Scientist: The surface this antibody Fv covers is helical, with leucines and an isoleucine set among charged and polar side chains. It belongs to a DUF342 domain-containing protein from Streptosporangiales.

The target sequence is: MSIEDEIRQVEEDLARLRAENKDMRDQIRTMGATDQIEISAMISQSDEQLELIAELERRRDRLMEKQKEEGAH

The starting antibody is: VH: EVQLQQSGAELVRPGASVKLSCTASGFPDTIYIMHWVKQRPEQGLEWIGRIVPSAESTRYAPKFQDKATITADTSSNTAYLQLSSLTSEDTAVYYCTRSQPRKSLVLEYWGQGTTLTVSS VL: DIQMTQTTSSLSASLGDRVTISCRASQDIFYNLNWYQQKPDGTVKLLIYYTIKLHSGVPSRFSGSGSGTDYSLTISNLEQEDIATYFCQQSWTYPYTFGGGTKLEIK

Modelled complex:
Amino acid sequence: MSIEDEIRQVEEDLARLRAENKDMRDQIRTMGATDQIEISAMISQSDEQLELIAELERRRDRLMEKQKEEGAH
Amino acid sequence: EVQLQQSGAELVRPGASVKLSCTASGFPDTIYIMHWVKQRPEQGLEWIGRIVPSAESTRYAPKFQDKATITADTSSNTAYLQLSSLTSEDTAVYYCTRSQPRKSLVLEYWGQGTTLTVSS
Amino acid sequence: DIQMTQTTSSLSASLGDRVTISCRASQDIFYNLNWYQQKPDGTVKLLIYYTIKLHSGVPSRFSGSGSGTDYSLTISNLEQEDIATYFCQQSWTYPYTFGGGTKLEIK
Repeated sequence: MSIEDEIRQVEEDLARLRAENKDMRDQIRTMGATDQIEISAMISQSDEQLELIAELERRRDRLMEKQKEEGAH
Repeated sequence: EVQLQQSGAELVRPGASVKLSCTASGFPDTIYIMHWVKQRPEQGLEWIGRIVPSAESTRYAPKFQDKATITADTSSNTAYLQLSSLTSEDTAVYYCTRSQPRKSLVLEYWGQGTTLTVSS
Repeated sequence: DIQMTQTTSSLSASLGDRVTISCRASQDIFYNLNWYQQKPDGTVKLLIYYTIKLHSGVPSRFSGSGSGTDYSLTISNLEQEDIATYFCQQSWTYPYTFGGGTKLEIK
């Protein structure tokens, strides 16, 4: 798989995770006060998902830097 | 149907290294988290670490930082656990377990386990 | 590291009984508590996640409760298939840690 293909795949993965995270945050905003355990669960899952997004962003940045080094050749 | 299939039992000598595998099939998601868990007789379960293959990122429990290496091959849907400098303390059953992004805090699917015996 | 303690290592009960398995964390884990079942053949399955949520396909006779440092798994109307070892696990902080397990036997 080329670096270009890998970057494309990571960008698709990021778009999907960001959409899921937004959906989770939107759901939290509509939950009532009596949903304490569920709200806590969704916040914890959203925070971990943000960490997964950050990990993928770091890989995308590494791939883009590698692509620049190859293009300088 | 989804499945995690682990490699077969291993009998190895102290000081050697071993590489265990876990192959996923039937899962629709391209993003996932693969974890490894150790279980010794008389002991509970111990989380070794995990990899996010699409991010090429790993995290390890401190006690396994110098013992275990977790890798993955996304083209074959296979994750690996390599254990180095084997001792009798490494004799255990090793499980792979998979989390999905929407339930990232949950070890949702488990492989059948691989028995490793370290013996002279 | 968060230590997870299951003080009861084994228990015996009769078919149809209700049993409760306890799990305690060394610090608050804010409902980040999962339960797993390990059958005698070594097969491991998720039962309950995030303290109270039943995993797909798990019978409703299983339920979870708790908060703070104290959590419980309750199994109502015990059946033969419930012979297993039950583990709690916290997912609040890395490294994830498990309780020592509670082995359930049917008389």

Colleague: Every structure and outcome we discuss is computed, and none is measured. Numbering runs sequentially along each chain, and residues without a heavy-chain or light-chain label are the target's. Each step mutates the template, the best design so far.

Scientist: True or false: heavy-chain I to L at position 31, with light-chain Y to F at position 50, would favor binding.

Colleague: False; the pair is predicted to disfavor it. The CDR-H1 leucine still meets D13 and L17, and the CDR-L2 ring still covers A41. However, heavy-chain contacts elsewhere with L17, S44 and R59 disappear, suggesting a shifted fit.

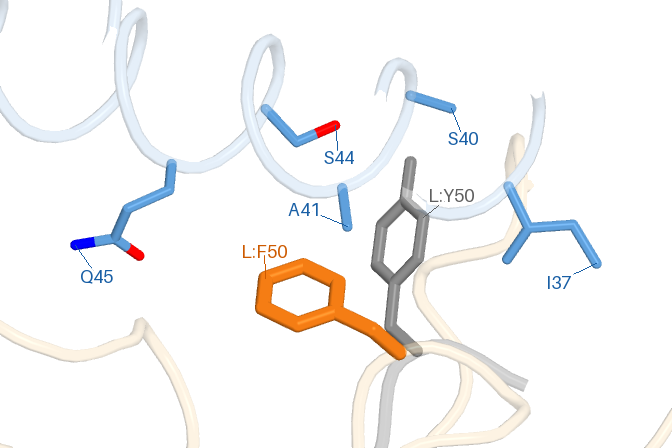
Light-chain Y to F at position 50 appears near A41 and Q45, with the old side chain gray, the new orange and target residues blue. The close-ups each come from a single predicted structure, whose polar contacts are dashed; some don't hold up in repeat predictions, and the text doesn't count them.

Scientist: Claim: those same mutations, plus heavy-chain A to N at position 55 and light-chain Y to F at position 31, make a better binder. Agree?

Colleague: Disagree; predicted binding is worse. In the template, that CDR-H2 alanine rests against E55 and L56, and that CDR-L1 tyrosine against I37 and S40. The variant cannot be placed reliably, so contacts cannot explain the loss.

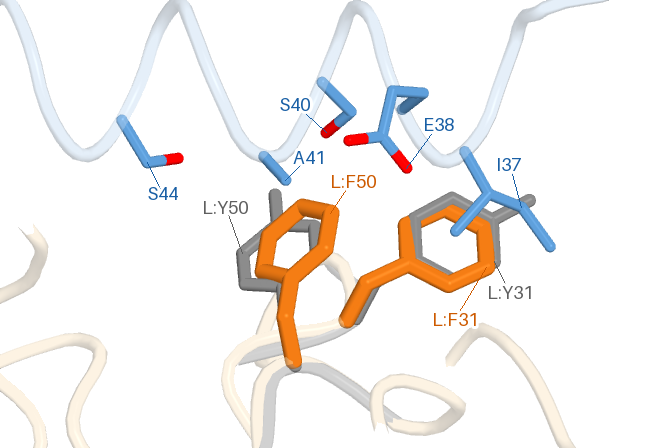
Light-chain Y to F at positions 31 and 50 is overlaid on the template's pose near I37, S40 and A41.

Scientist: Would heavy-chain I to D at position 31 and S to Q at position 54 compromise the hold?

Colleague: Yes, severely, the prediction says. The new pose is uncertain, but aspartate would put a negative charge beside D13 and remove a hydrophobic partner for L17.

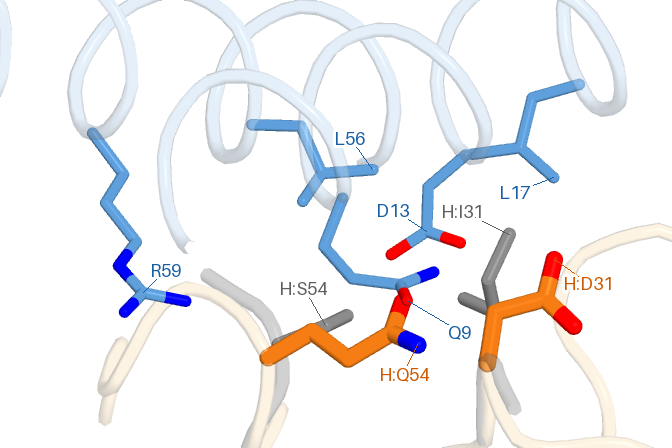
Heavy-chain I to D at position 31 and S to Q at position 54 are overlaid on the template's pose near D13, L17 and R59.

Scientist: Do heavy-chain P to A at position 101 and K to L at position 103 make a better binder?

Colleague: Yes, predicted binding improves, and this becomes the template. In CDR-H3, proline's contact with L17 gives way to a backbone hydrogen bond from alanine to Q45, which the leucine only grazes. Removing proline may let the backbone settle, though neither mutation is tested alone.

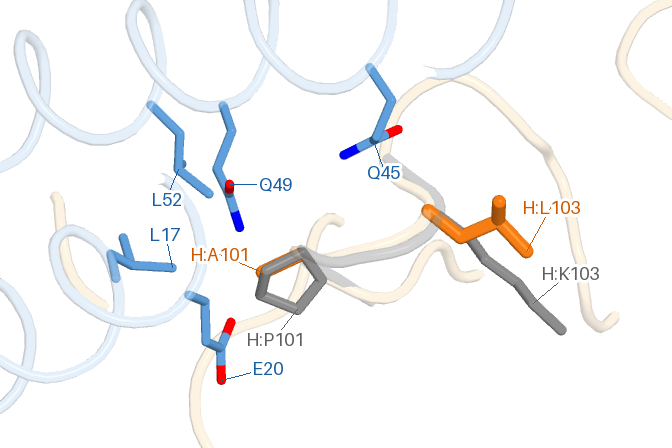
Heavy-chain P to A at position 101 and K to L at position 103 appear with L17 and Q45.

Scientist: Is heavy-chain S to K at position 54, with light-chain I to W at position 52, predicted to bind more strongly?

Colleague: No, it is modelled as far weaker. Lysine trades a backbone hydrogen bond to R59 for a salt bridge with D13, while the CDR-L2 tryptophan keeps I37 and adds E38. Those contacts don't explain the drop.

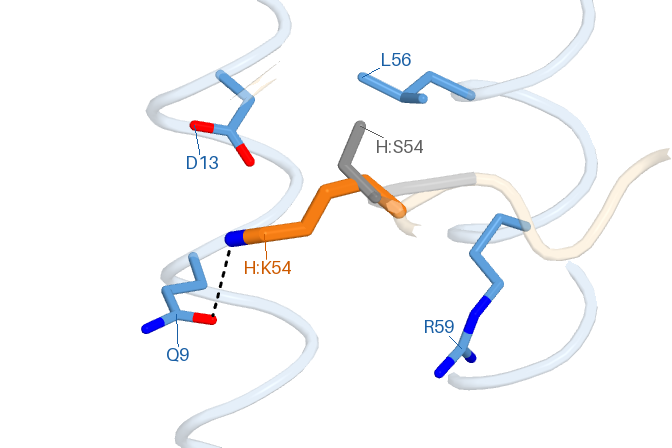
Heavy-chain S to K at position 54 appears with D13 and R59.

Scientist: True or false: binding would benefit from heavy-chain S to R at position 104, with light-chain F to Q at position 30, Y to D at position 31 and Y to I at position 50.

Colleague: False; predicted binding falls sharply, with no dependable pose. The template's serine hydrogen-bonds to Q45, and its tyrosines cover I37, S40 and A41. Losing both rings plausibly uncovers that patch.

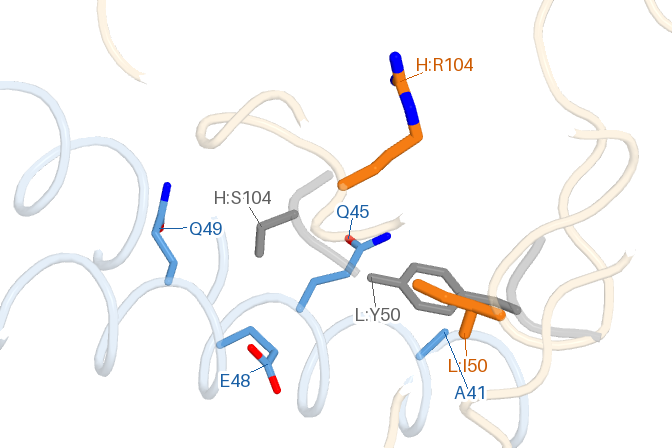
Heavy-chain S to R at position 104 and light-chain Y to I at position 50 appear with A41, Q45 and E48.

Scientist: Claim: heavy-chain A to N at position 55, S to H at position 57 and R to K at position 102, with light-chain Y to W at position 50, improve on the template. Agree?

Colleague: Disagree; computed binding is far worse, and the geometry is unresolved. The small CDR-H2 residues sit against E55, where larger ones may not fit. The arginine's salt bridge with E20 and the tyrosine's hydrogen bond to Q45 are also at stake.

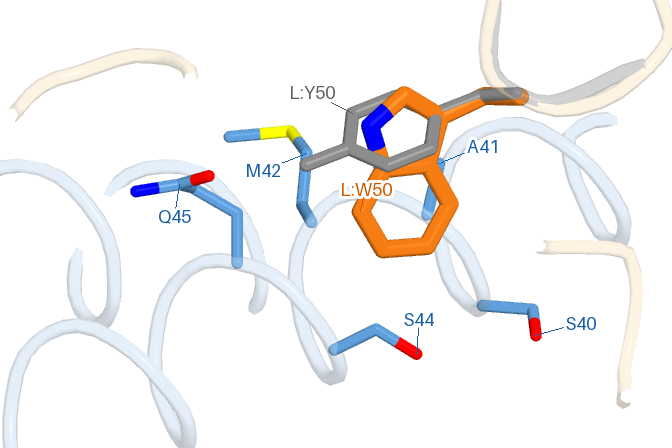
Light-chain Y to W at position 50 is overlaid on the template's pose near A41 and Q45.

Scientist: Would heavy-chain E to D at position 56 and L to F at position 105 loosen the hold?

Colleague: Yes, a large loss is predicted. The shorter CDR-H2 acid loses its salt bridge with R59. Phenylalanine keeps E48 but moves from S44 to Q45, and heavy-chain A101 and S104 lose their hydrogen bonds to Q45, perhaps crowded by the ring.

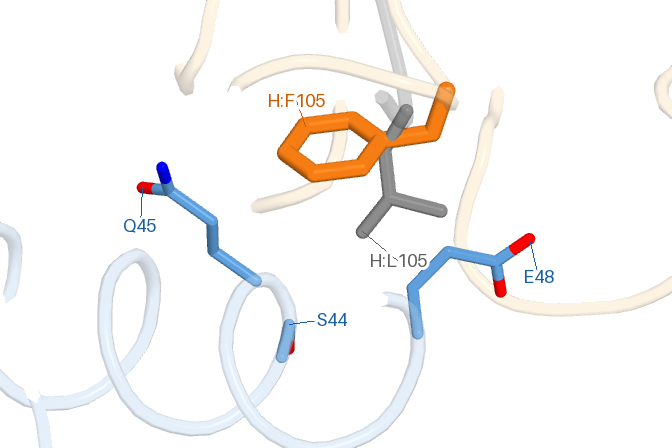
Heavy-chain L to F at position 105 appears with S44, Q45 and E48.

Scientist: Are heavy-chain E to Q at position 56 and S to T at position 104 predicted to strengthen binding?

Colleague: No, it appears comparable, so the template stays. Glutamine lies against R59 without the salt bridge. Threonine keeps the Q45 hydrogen bonds and also reaches E48 and L52. Gains and losses may cancel.

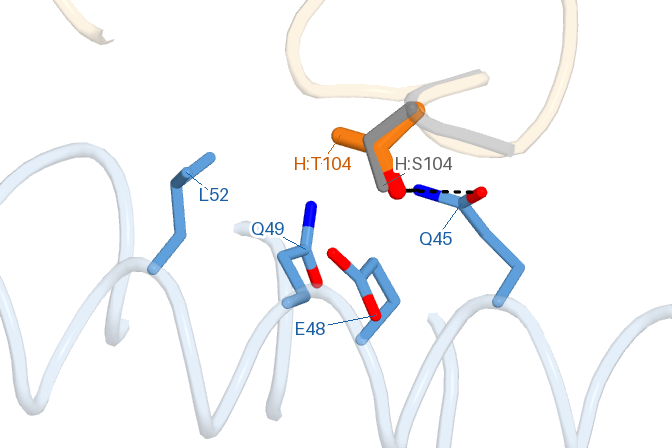
Heavy-chain S to T at position 104 appears with Q45, E48 and L52.

Scientist: True or false: heavy-chain T to I at position 30, R to Y at position 50, S to G at position 54 and R to K at position 102 would favor binding.

Colleague: False; they are predicted to disfavor it greatly. No trustworthy pose emerges, but isoleucine lacks the hydroxyl of the threonine that hydrogen-bonds to R16, and tyrosine cannot replace arginine's salt bridge with E55.

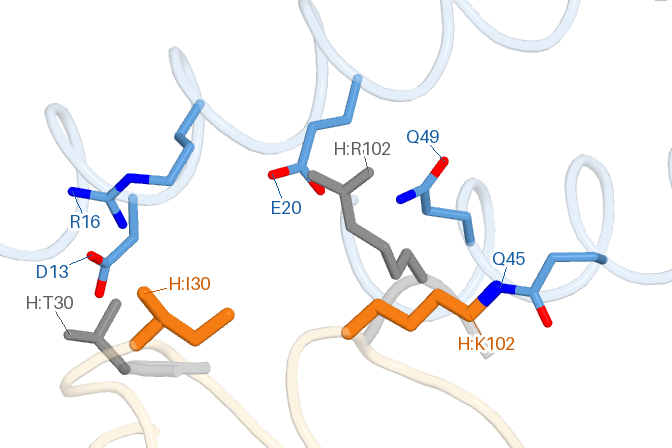
Heavy-chain T to I at position 30 and R to K at position 102 are overlaid on the template's pose near R16, E20 and Q45.

Scientist: Claim: heavy-chain L to M at position 105, with light-chain Y to K at position 50, binds better. Agree?

Colleague: Disagree; expected binding is far worse, with placement uncertain. The template's leucine fits against S44 and E48, and its tyrosine meets A41 and Q45. Flexible replacements, one of them charged, may fill that space poorly.

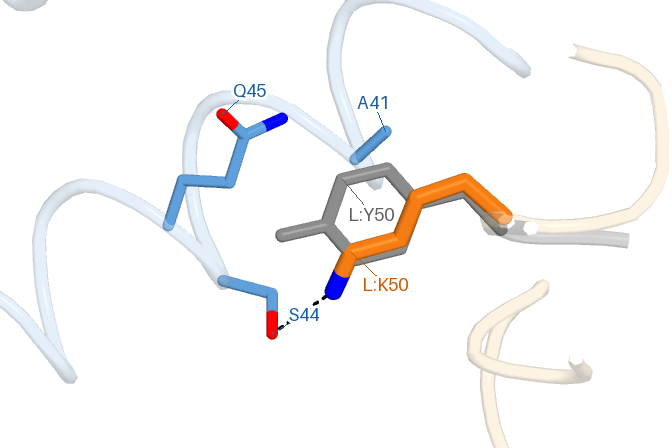
Light-chain Y to K at position 50 appears with A41, S44 and Q45.

Scientist: Would heavy-chain S to L at position 104, with light-chain F to L at position 30, compromise the hold?

Colleague: Unlikely; the hold is predicted to tighten, and this step becomes the template. Heavy-chain L104 keeps the backbone bond to Q45 and spreads across Q45, E48, Q49 and L52. Light-chain L30 gains a backbone hydrogen bond to S40. Burying more nonpolar surface may outweigh the hydrogen bonds lost at Q45, though either mutation could be responsible.

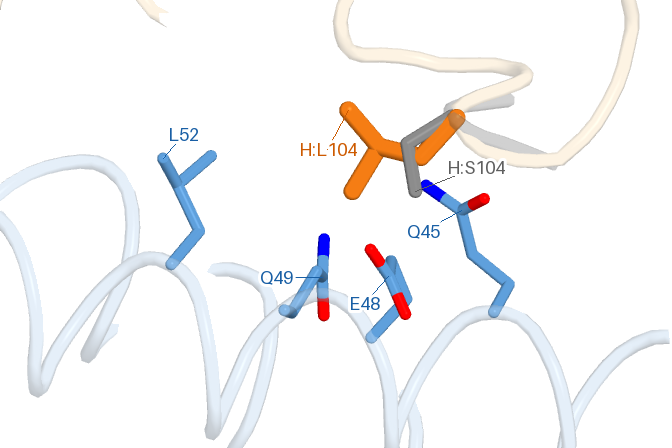
Heavy-chain S to L at position 104 appears with Q45, E48, Q49 and L52.

Scientist: Do heavy-chain S to D at position 57 and L to V at position 103, with light-chain Y to W at position 31 and Y to F at position 94, make a better binder?

Colleague: No, a far worse one by prediction, with no settled pose. Judging from the template, aspartate could repel E55, serine's hydrogen-bond partner. The tyrosines' hydrogen bonds to Q36 and E48 probably go too.

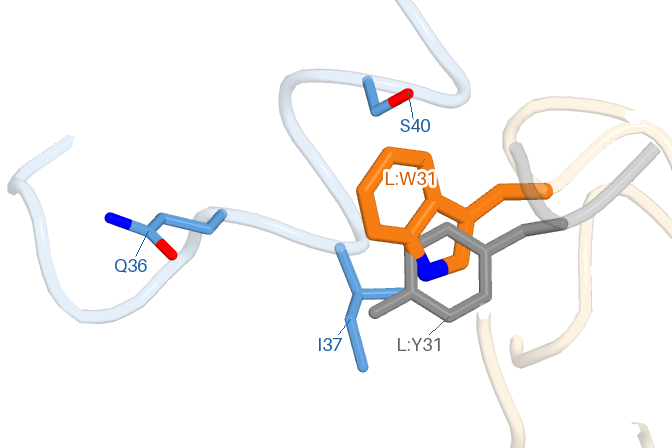
Light-chain Y to W at position 31 appears with Q36, I37 and S40.

Scientist: Is stronger binding predicted for heavy-chain I to V at position 31 and S to A at position 54, with light-chain N to I at position 32 and I to N at position 52?

Colleague: Yes, it appears stronger, and all four enter the template. Valine keeps D13 and L17 but releases L52, while alanine gives up the backbone bond to R59. Light-chain I32 replaces a hydrogen bond to S44 with packing, and light-chain T51 settles against I37 as its neighbor withdraws. The overall fit may improve, but no single cause is isolated.

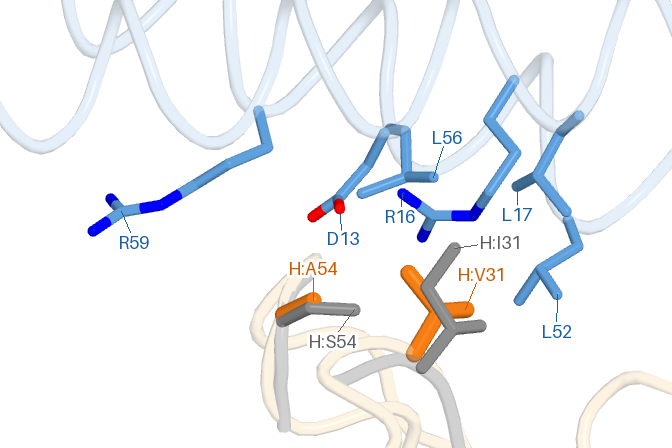
Heavy-chain I to V at position 31 and S to A at position 54 appear with D13, L17 and R59.

Scientist: True or false: heavy-chain L to M at position 107, with light-chain Y to R at position 94, would favor binding.

Colleague: False; predicted binding is about unchanged, and the template stays. The CDR-L3 arginine forms salt bridges with E48 and E51, replacing tyrosine's hydrogen bond and packing at E48. The cost of stripping water from those charges may offset the gain. Heavy-chain position 107 makes no lasting contact either way.

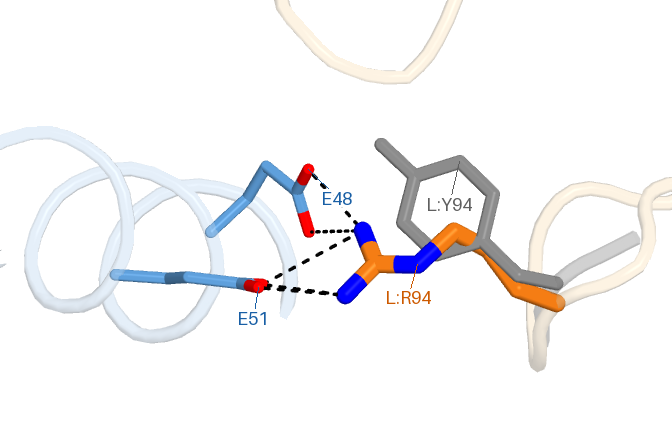
Light-chain Y to R at position 94 appears with E48 and E51.

Scientist: Claim: heavy-chain T to I at position 30, V to L at position 52 and A to R at position 55, with light-chain N to M at position 52, improve binding. Agree?

Colleague: Disagree; modelled binding is far worse, and the pose is unreliable. Threonine's hydrogen bonds to D13 and R16 are probably lost. The larger CDR-H2 residues may also crowd the target's L52, E55 and L56, where valine and alanine fit.

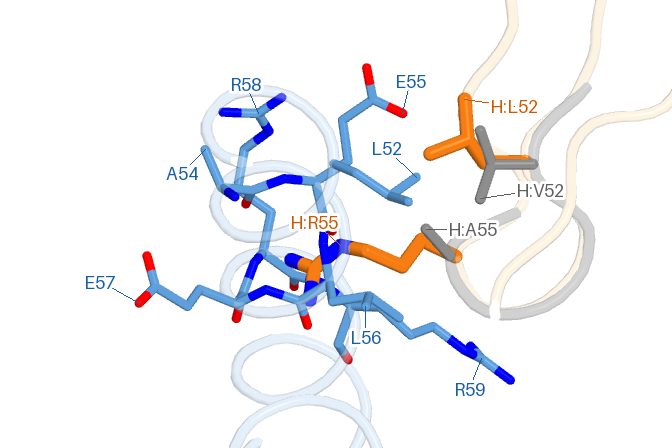
Heavy-chain V to L at position 52 and A to R at position 55 are overlaid on the template's pose near the target's L52, E55 and L56.

Scientist: Would heavy-chain E to D at position 56, R to G at position 102 and L to M at position 107, with light-chain Y to W at position 96, compromise the hold?

Colleague: Unlikely; the predicted hold is about the same, so the template stays. Aspartate loses the R59 salt bridge and glycine the backbone bond to Q45, while the other two positions have no stable contact. Tolerating aspartate here suggests that phenylalanine is the likelier problem in their earlier pairing.

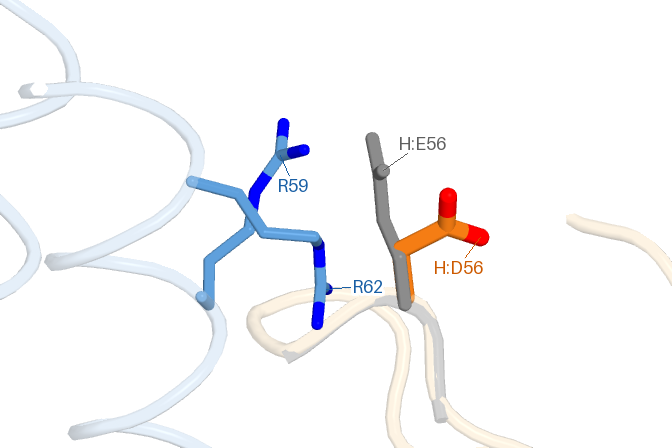
Heavy-chain E to D at position 56 appears with R59 and R62.

Scientist: Which design comes out best?

Colleague: The current template, which has a confidently modelled interface and is predicted to bind far better than the start. It carries heavy-chain V31, A54, A101, L103 and L104, and light-chain L30, I32 and N52.

Its sequence is: VH: EVQLQQSGAELVRPGASVKLSCTASGFPDTVYIMHWVKQRPEQGLEWIGRIVPAAESTRYAPKFQDKATITADTSSNTAYLQLSSLTSEDTAVYYCTRSQARLLLVLEYWGQGTTLTVSS VL: DIQMTQTTSSLSASLGDRVTISCRASQDILYILNWYQQKPDGTVKLLIYYTNKLHSGVPSRFSGSGSGTDYSLTISNLEQEDIATYFCQQSWTYPYTFGGGTKLEIK

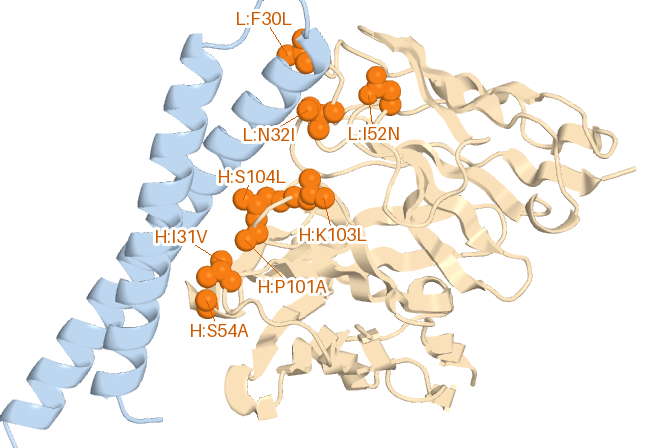
The final complex shows the target pale blue and the antibody pale orange, with side chains changed from the start as orange spheres.

Scientist: What does this target want from a binder?

Colleague: The predictions favor a CDR-H3 backbone that hydrogen-bonds to Q45, with leucines at heavy-chain positions 104 and 105 covering the helix from S44 to L52. They favor compact side chains at heavy-chain positions 52, 54, 55 and 57, and heavy-chain R50 paired with E55. Near D13, R16 and L17, they favor threonine at heavy-chain position 30 beside a modest hydrophobic residue at 31.

On the light chain, the favored design keeps tyrosines at positions 31 and 50 over I37 and A41, isoleucine at 32 against S44, and lysine at 53 paired with E38. Since mutations come in groups, these preferences are inferences. The predictions argue against crowding CDR-H2 or Q45, placing acids beside D13 or E55, and assuming that an extra salt bridge helps.